Changing a nanobody against a bacterial carboxymuconolactone decarboxylase-like protein

The nanobody covered a mostly helical surface of its target, a bacterial carboxymuconolactone decarboxylase-like domain-containing protein, where hydrophobic side chains lay among charged and polar ones. All structures were predicted, and each verdict on binding was computed from them rather than measured.

Target sequence: MKKYNPRLQAAIFEVVDNQMSAGDPPETKETFERLLGEGFSKEDVKKLIGQAICVEIYCIGKYREEFDRERYIRNLRNLPKEPEE

Starting nanobody: QVQLQESGGGLVQAGGSLRLSCAASGGTFSRYTMGWFRQAPGKEREFVAASQSLFSQTYYADSVRGRFTISRDNAKNTVYLEMNSLKPEDTAVYYCAAASDLNLFVRAPDDYDFWGQGTQVTVSS

A model of the two together, with the target as the first chain:
């Protein structure tokens, strides 16, 4: 995320926190813990997961798709690699 | 053009429970984030809970977490707020609101596009 938008970042971080609290998808918390173990800071992990969230938002807005759970999980597992559409 | 109609408000003693309903018409209900807000006299409208269509997530204000539950029934185009362990501080007019599935700002009333007329909840001590 090159452009800084604190309001948007806070909203995305809350999505990440809610996924982890609900355990849905369970891969979000698993990814969070994995990336912490790889040496990323807590804030950087949320930013990385946020990139996968942004792909879903982009696809919904641009292509009028529904949330693609399989793509989201695949992108989570591949982090820190840049998420793909 | 989404119309929202709340129901289920009323007078209840502290410690009691109520279930609010909000029936939606117009638009594609499954594509809306649905929120509940409340406004007590002399106070600003405040966030209570939201059912976000994107990621199928629920959000709660800290003051109601563990006591209130939001749920939705897309087949009936209805969102619910189950309120348990009610306190006099919960006394307010409760409003249902709807926003696009692209709205990430679920706690901000200014980001909701459609509003109901409200239903009064009064919790006596």
């Amino acid at each position: 995320m090159k452009k800084y938008n604190p309001r948007l970042q806070a909203a995305i971080f809350e999505v990440v926190d809610n996924q982890m609290s609900a355990g849905d998808p369970p891969e979000t918390k698993e990814t969070f813990e994995r990336l912490l173990g790889e040496g990323f800071s807590k804030e950087d992990v949320k930013k990385l997961i946020g990139q996968a969230i942004c792909v879903e938002i982009y696809c919904i807005g641009k292509y009028r798709e529904e949330f693609d759970r399989e793509r989201y999980i695949r992108n989570l597992r591949n982090l820190p690699k840049e998420p793909e559409e | 053009q989404v119309q929202l109609q709340e129901s289920g408000g009323g007078l209840v003693q502290a410690g009691g429970s109520l279930r609010l309903s909000c029936a939606a018409s117009g638009g594609t209900f499954s594509r809306y984030t649905m929120g509940w807000f409340r406004q007590a006299p002399g106070k600003e409208r405040e966030f209570v809970a939201a059912s976000q269509s994107l990621f199928s997530q629920t959000y709660y204000a800290d003051s109601v977490r563990g006591r209130f539950t939001i749920s939705r029934d897309n087949a009936k185009n209805t969102v619910y707020l189950e309120m348990n362990s009610l306190k006099p501080e919960d006394t307010a007019v409760y409003y249902c609101a709807a926003a696009s599935d692209l709205n990430l700002f679920v706690r901000a009333p200014d980001d909701y596009d459609f509003w109901g007329q409200g239903t009064q909840v009064t919790v006596s001590s």

Numbering ran sequentially along each chain, with no antibody scheme. In the starting model, F55 in the nanobody's CDR2 rested against target V15, I53, E56 and F67, and Y59 against target E14 and N18. In CDR3, L102, L104 and F105 supplied hydrophobic contacts, while R107 and D111 formed salt bridges with target E14 and R7, respectively. Every change was in the nanobody, and each mutant was compared with its parent, the best design up to then.

The mutant with F55->G, Y59->F and R107->T was predicted to bind far more weakly. It had no reliable pose, so only the old contacts offered clues. Glycine removed the ring lying against target V15 and F67, and threonine could not keep the salt bridge to target E14, but the cost of each change was unknown.

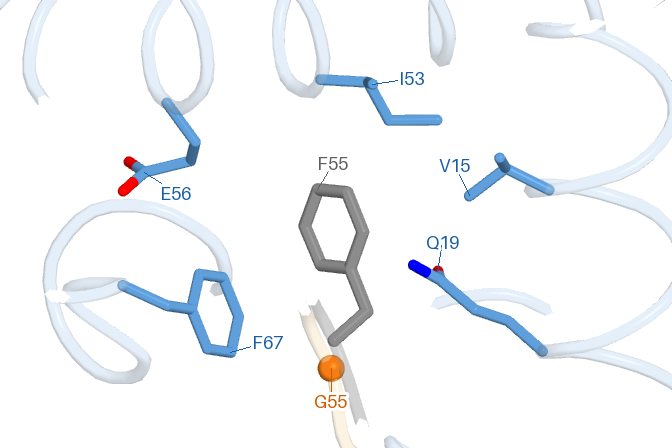
F55->G is overlaid on the parent's pose near target V15, I53, E56 and F67, with the old side chain gray, the new one orange and target residues blue. Each close-up shows one of several predicted models, with close polar atoms joined by dashes; the discussion ignores those that don't recur across predictions.

R31->T with L104->P was strongly disfavored by the calculation. No convincing complex emerged, although the mutant removed a positive charge in CDR1 close to target R64. L104 had touched target I57, and proline may have both sacrificed that contact and distorted CDR3.

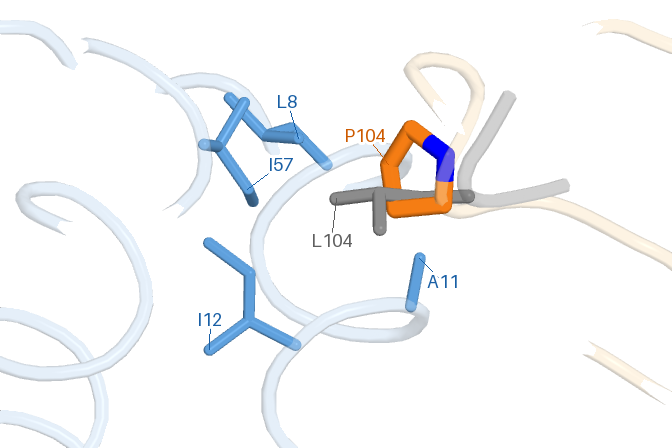
L104->P is overlaid on the parent's pose beside target L8, A11, I12 and I57.

Predicted binding was also much weaker with R31->W and Y59->F. One change put a bulky ring near target R64, and the other took the hydroxyl off the tyrosine lying against target E14 and N18. Without a dependable pose, the contacts could not explain the loss.

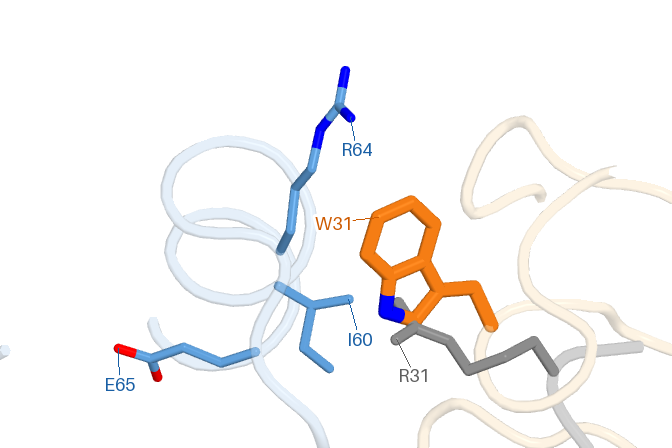
R31->W is shown with target I60, R64 and E65.

Q52->N, A108->S and D111->A together gave weaker predicted binding. Alanine gave up the salt bridge to target R7, and the faint contacts of Q52 with target V15 and A108 with target R7 disappeared. CDR2 packing also shifted, with F55 replacing L54 against target I57, so the cause may have been spread over several positions.

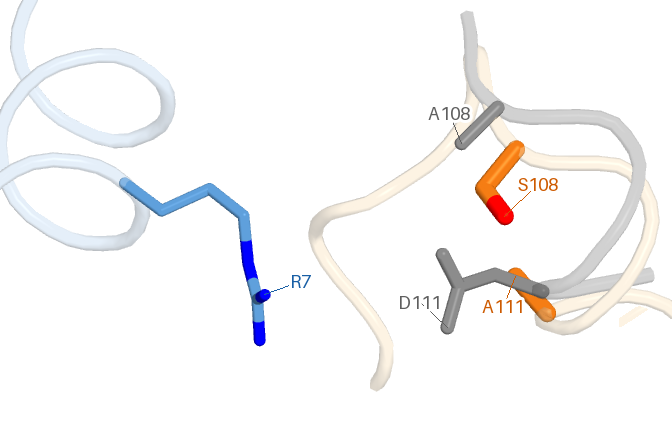
D111->A and A108->S appear beside target R7.

The calculation favored F55->L with S56->H, and this mutant became the parent. Leucine kept the contacts with target V15 and F67 while giving up target I53 and E56. Histidine settled against target F67, where serine had had no steady partner. That added packing may have outweighed the smaller footprint at 55, though neither change was tested alone.

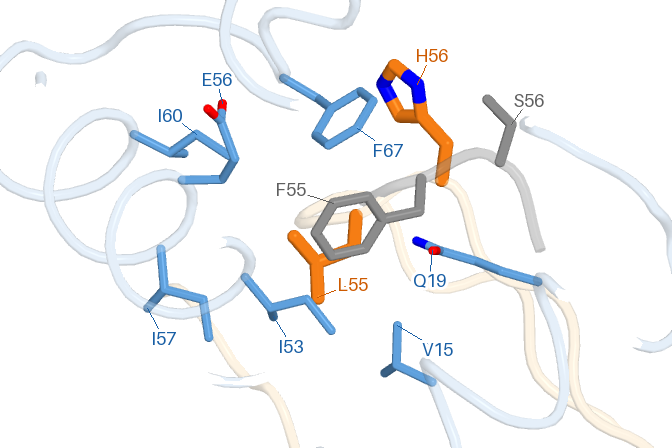
F55->L and S56->H are shown among target V15, I53, E56 and F67.

With R31->N, L55->V and D111->N, predicted binding fell sharply. The mutant could not be placed reliably. In the parent, R31 had hydrogen-bonded to the backbone of target E65, and D111 had paired with target R7. Those polar links were at risk, and valine may have been too short to span target V15 and F67 as leucine had.

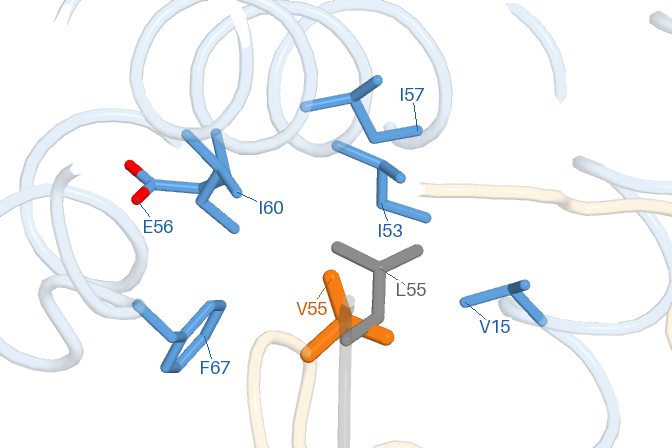
L55->V is shown with target V15, I57 and F67.

The mutant carrying S53->K, L104->I and R107->T was predicted to bind more tightly and took over as parent. Lysine gave a previously unengaged position a salt bridge to target E66, and H56 gained a hydrogen bond to the same glutamate. Where L104 had touched target I57, isoleucine met target L8, A11, I12 and V15, suggesting that its shape suited this hydrophobic helix face. These gains apparently covered the loss of the salt bridge to target E14, which T107 only grazed.

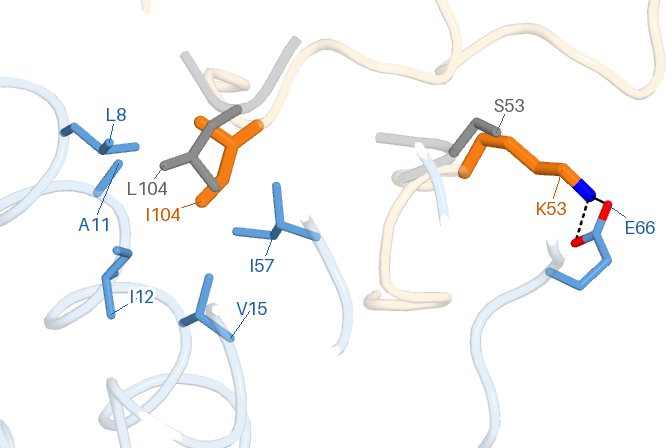
L104->I and S53->K appear with target L8, A11, I12, V15 and E66.

Y59->W with D111->A made predicted binding stronger, and both were carried forward. The larger ring kept target E14 and N18 and also reached target V15. Elsewhere, T107 gained a hydrogen bond to target E14, Q57 traded one with target N18 for one with the backbone of target D24, and I104 exchanged target L8 for I57. Since A111 lost the salt bridge to target R7, tryptophan seemed the likelier source of the gain, but it was not isolated.

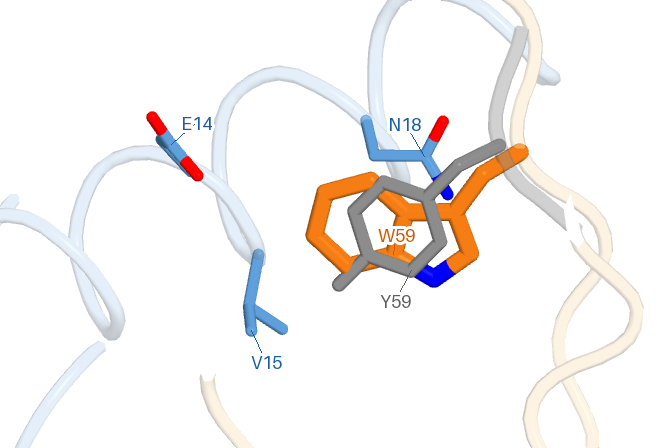
Y59->W is shown against target E14, V15 and N18.

R31->K, L54->R and A108->P were heavily disfavored by the calculation. No trustworthy pose remained. R31 had no steady contact by then and A108 only brushed target R7, whereas L54 lay against target I60. Putting a charge on that hydrophobic contact was a plausible cause, as was constraining CDR3 with proline.

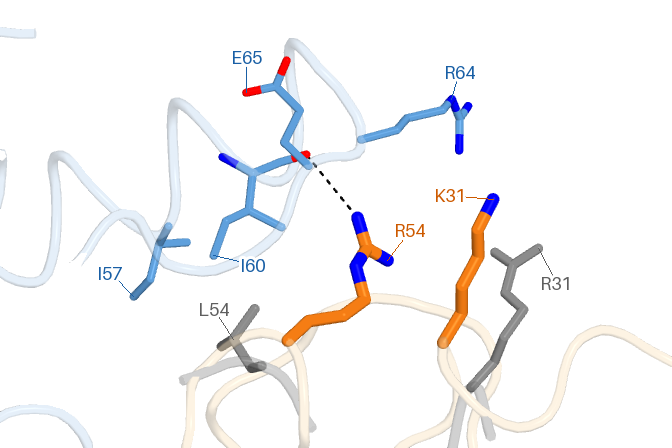
L54->R and R31->K appear near target I57, I60, R64 and E65.

Combining L54->M, L55->K and L102->N left predicted binding far weaker. The pose was uncertain, but all three leucines had been at or near the interface: L54 on target I60, L55 on target V15 and F67, and L102 skimming target I60, G61 and R64. Burying a lysine between nonpolar side chains would probably have been costly.

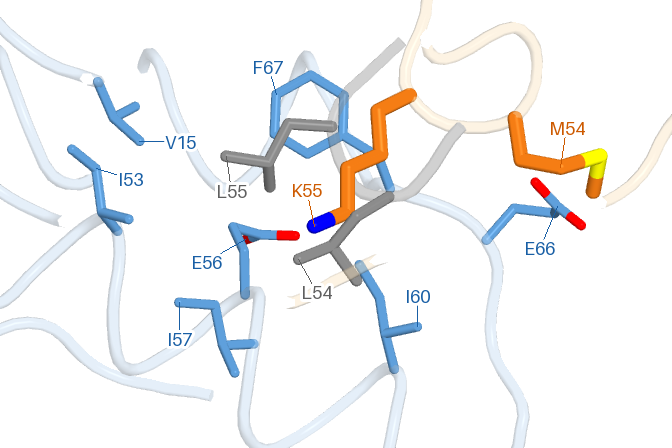
L55->K and L54->M are overlaid on the parent's pose near target V15, I60 and F67.

The R31->Q and L55->I mutant was predicted to bind much more weakly. It yielded no credible complex, even though isoleucine preserved the size and hydrophobicity of the residue facing target V15 and F67. As with valine, branching next to the backbone may have fitted poorly, although both mutants also changed R31.

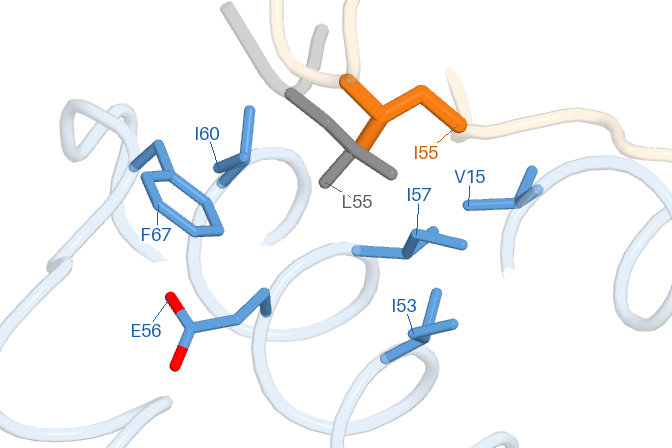
L55->I is shown among target V15, I53, I57 and F67.

The calculation strongly disfavored L55->F, W59->Y and F105->L. F55 regained target I53, but tyrosine held only target N18, losing E14 and V15, and L105 kept target R7 and A11 without reaching L8. The H56 hydrogen bond to target E66 and the I104 contact with target V15 also vanished. Thinner coverage of the helix bearing target L8 and V15 was a likely explanation.

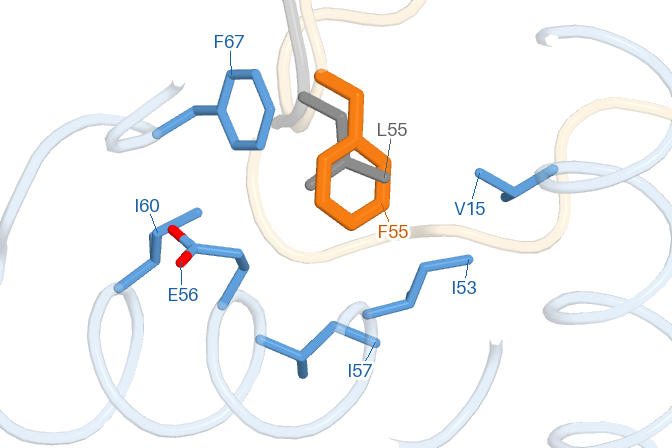
L55->F appears with target V15, I53 and F67.

For D101->T with L102->F, predicted binding was far weaker. Position 101 had no steady contact either way, and phenylalanine packed against target I57 and I60 where leucine had only skimmed the surface. Q57 lost its hydrogen bond to the backbone of target D24, but the contacts did not readily account for so large a drop.

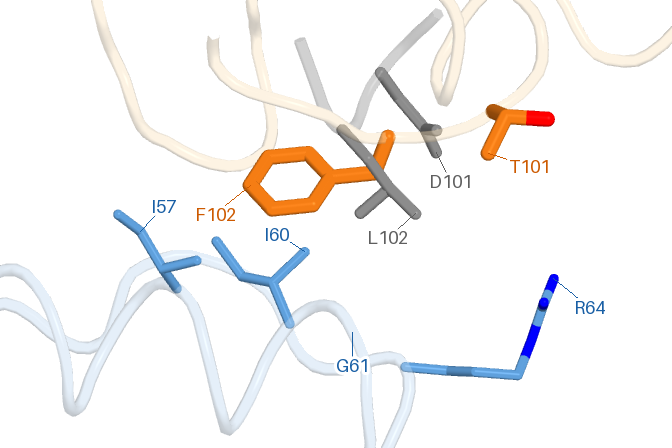
L102->F and D101->T are shown near target I57, I60, G61 and R64.

L55->F, H56->R and D110->E produced a large loss in predicted binding. Arginine formed a salt bridge with target E66 but lacked histidine's packing against target E66 and F67. E110 kept the salt bridge that D110 had made to target R7, and F55 added target I53. The leucine and histidine pair may simply have fitted around target F67 better than these bulkier replacements.

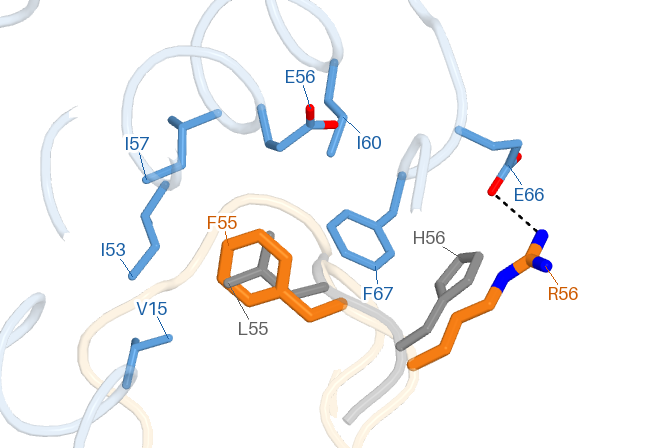
L55->F and H56->R appear beside target V15, I53, E66 and F67.

The mutant with R31->E, H56->N and A108->M was predicted to bind far more weakly. Contacts at 31 and 108 were essentially unchanged, while asparagine kept neither histidine's hydrogen bond to target E66 nor its packing. That pointed toward position 56, though the charge reversal at 31 could have contributed.

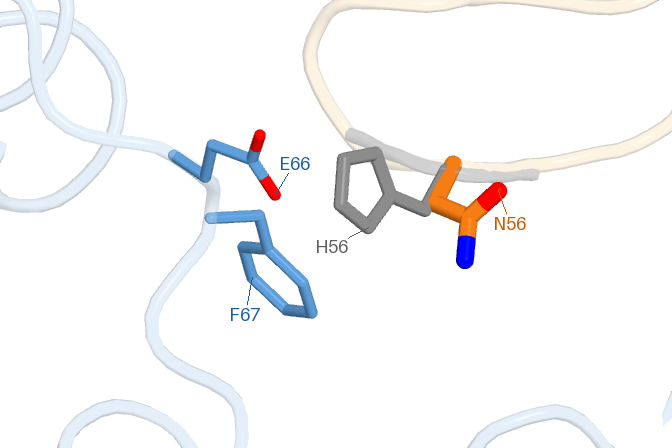
H56->N is shown with target E66 and F67.

Predicted binding dropped steeply with H56->G, W59->Y and F105->L. No pose could be trusted. All three changes shrank side chains that had packed against the target, around its F67, V15 and L8 respectively, so the interface probably loosened in several places at once.

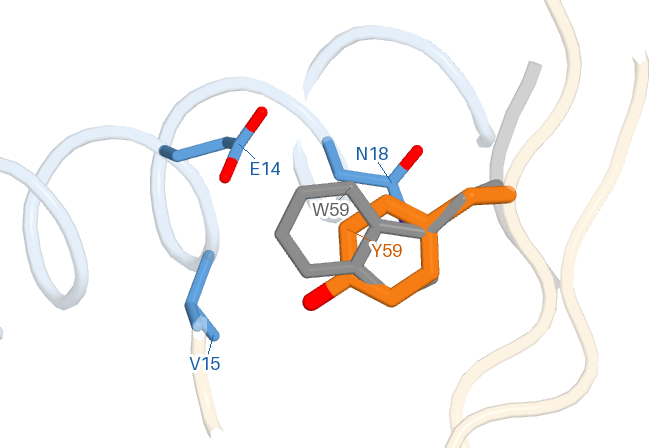
W59->Y appears against target E14, V15 and N18.

L54->I with F105->Q was disfavored by a wide margin in the calculation. Isoleucine lost target I60, and glutamine kept none of the ring's contacts with target R7, L8 and A11. The nanobody shifted, with I104 leaving target I12 and V15 and Q57 losing target D24. The movement suggested that one or both replaced residues had helped anchor the pose.

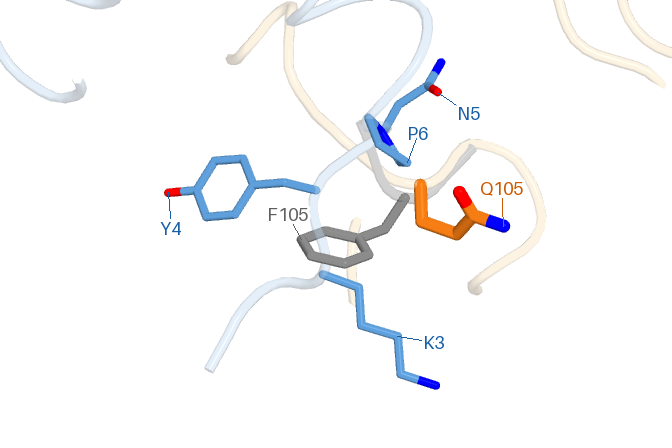
F105->Q is shown with the parent overlaid on the new pose, near target K3, Y4, N5 and P6.

The best design overall was therefore the parent carrying S53->K, F55->L, S56->H, Y59->W, L104->I, R107->T and D111->A. It had a confidently modelled interface and was predicted to bind far more tightly than the starting nanobody.

Final nanobody: QVQLQESGGGLVQAGGSLRLSCAASGGTFSRYTMGWFRQAPGKEREFVAASQKLLHQTWYADSVRGRFTISRDNAKNTVYLEMNSLKPEDTAVYYCAAASDLNIFVTAPDAYDFWGQGTQVTVSS

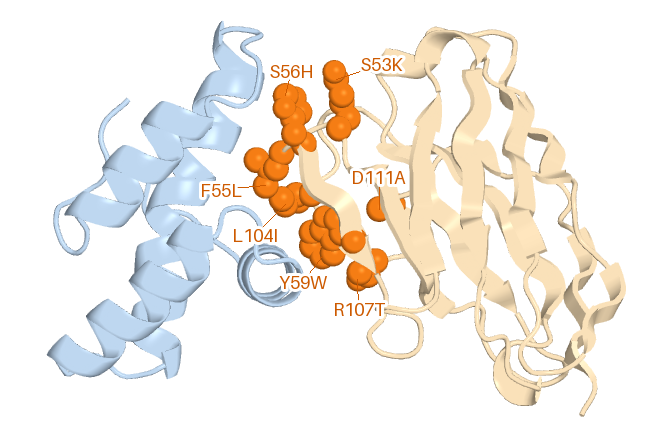
The final complex is shown with the target pale blue, the nanobody pale orange and side chains that differ from the start as orange spheres.

The predictions favored a hydrophobic core around target V15, built from the nanobody's L55, W59 and I104. Flanking it were L54 on target I60 and an aromatic F105 on target R7, L8 and A11. Polar partners completed the interface: K53 and H56 for target E66, with the histidine ring also on target F67, Q57 for target Q19 and D24, the T58 backbone for target N18, T107 for target E14, and an acidic D110 for target R7. The original salt bridges from 107 and 111 were dispensable alongside other changes.

What to avoid was less certain, because changes always came in groups. The calculation disfavored mutants with glycine, lysine or a beta-branched residue at 55, a replacement for H56 or L54, smaller side chains at 59 or 105, or proline in CDR3. No mutant that changed R31 was favored either, for reasons the contacts left unclear. Overall, the predictions favored closely fitting hydrophobic side chains bordered by matched polar groups, and extra bulk or another salt bridge was no guarantee of a gain.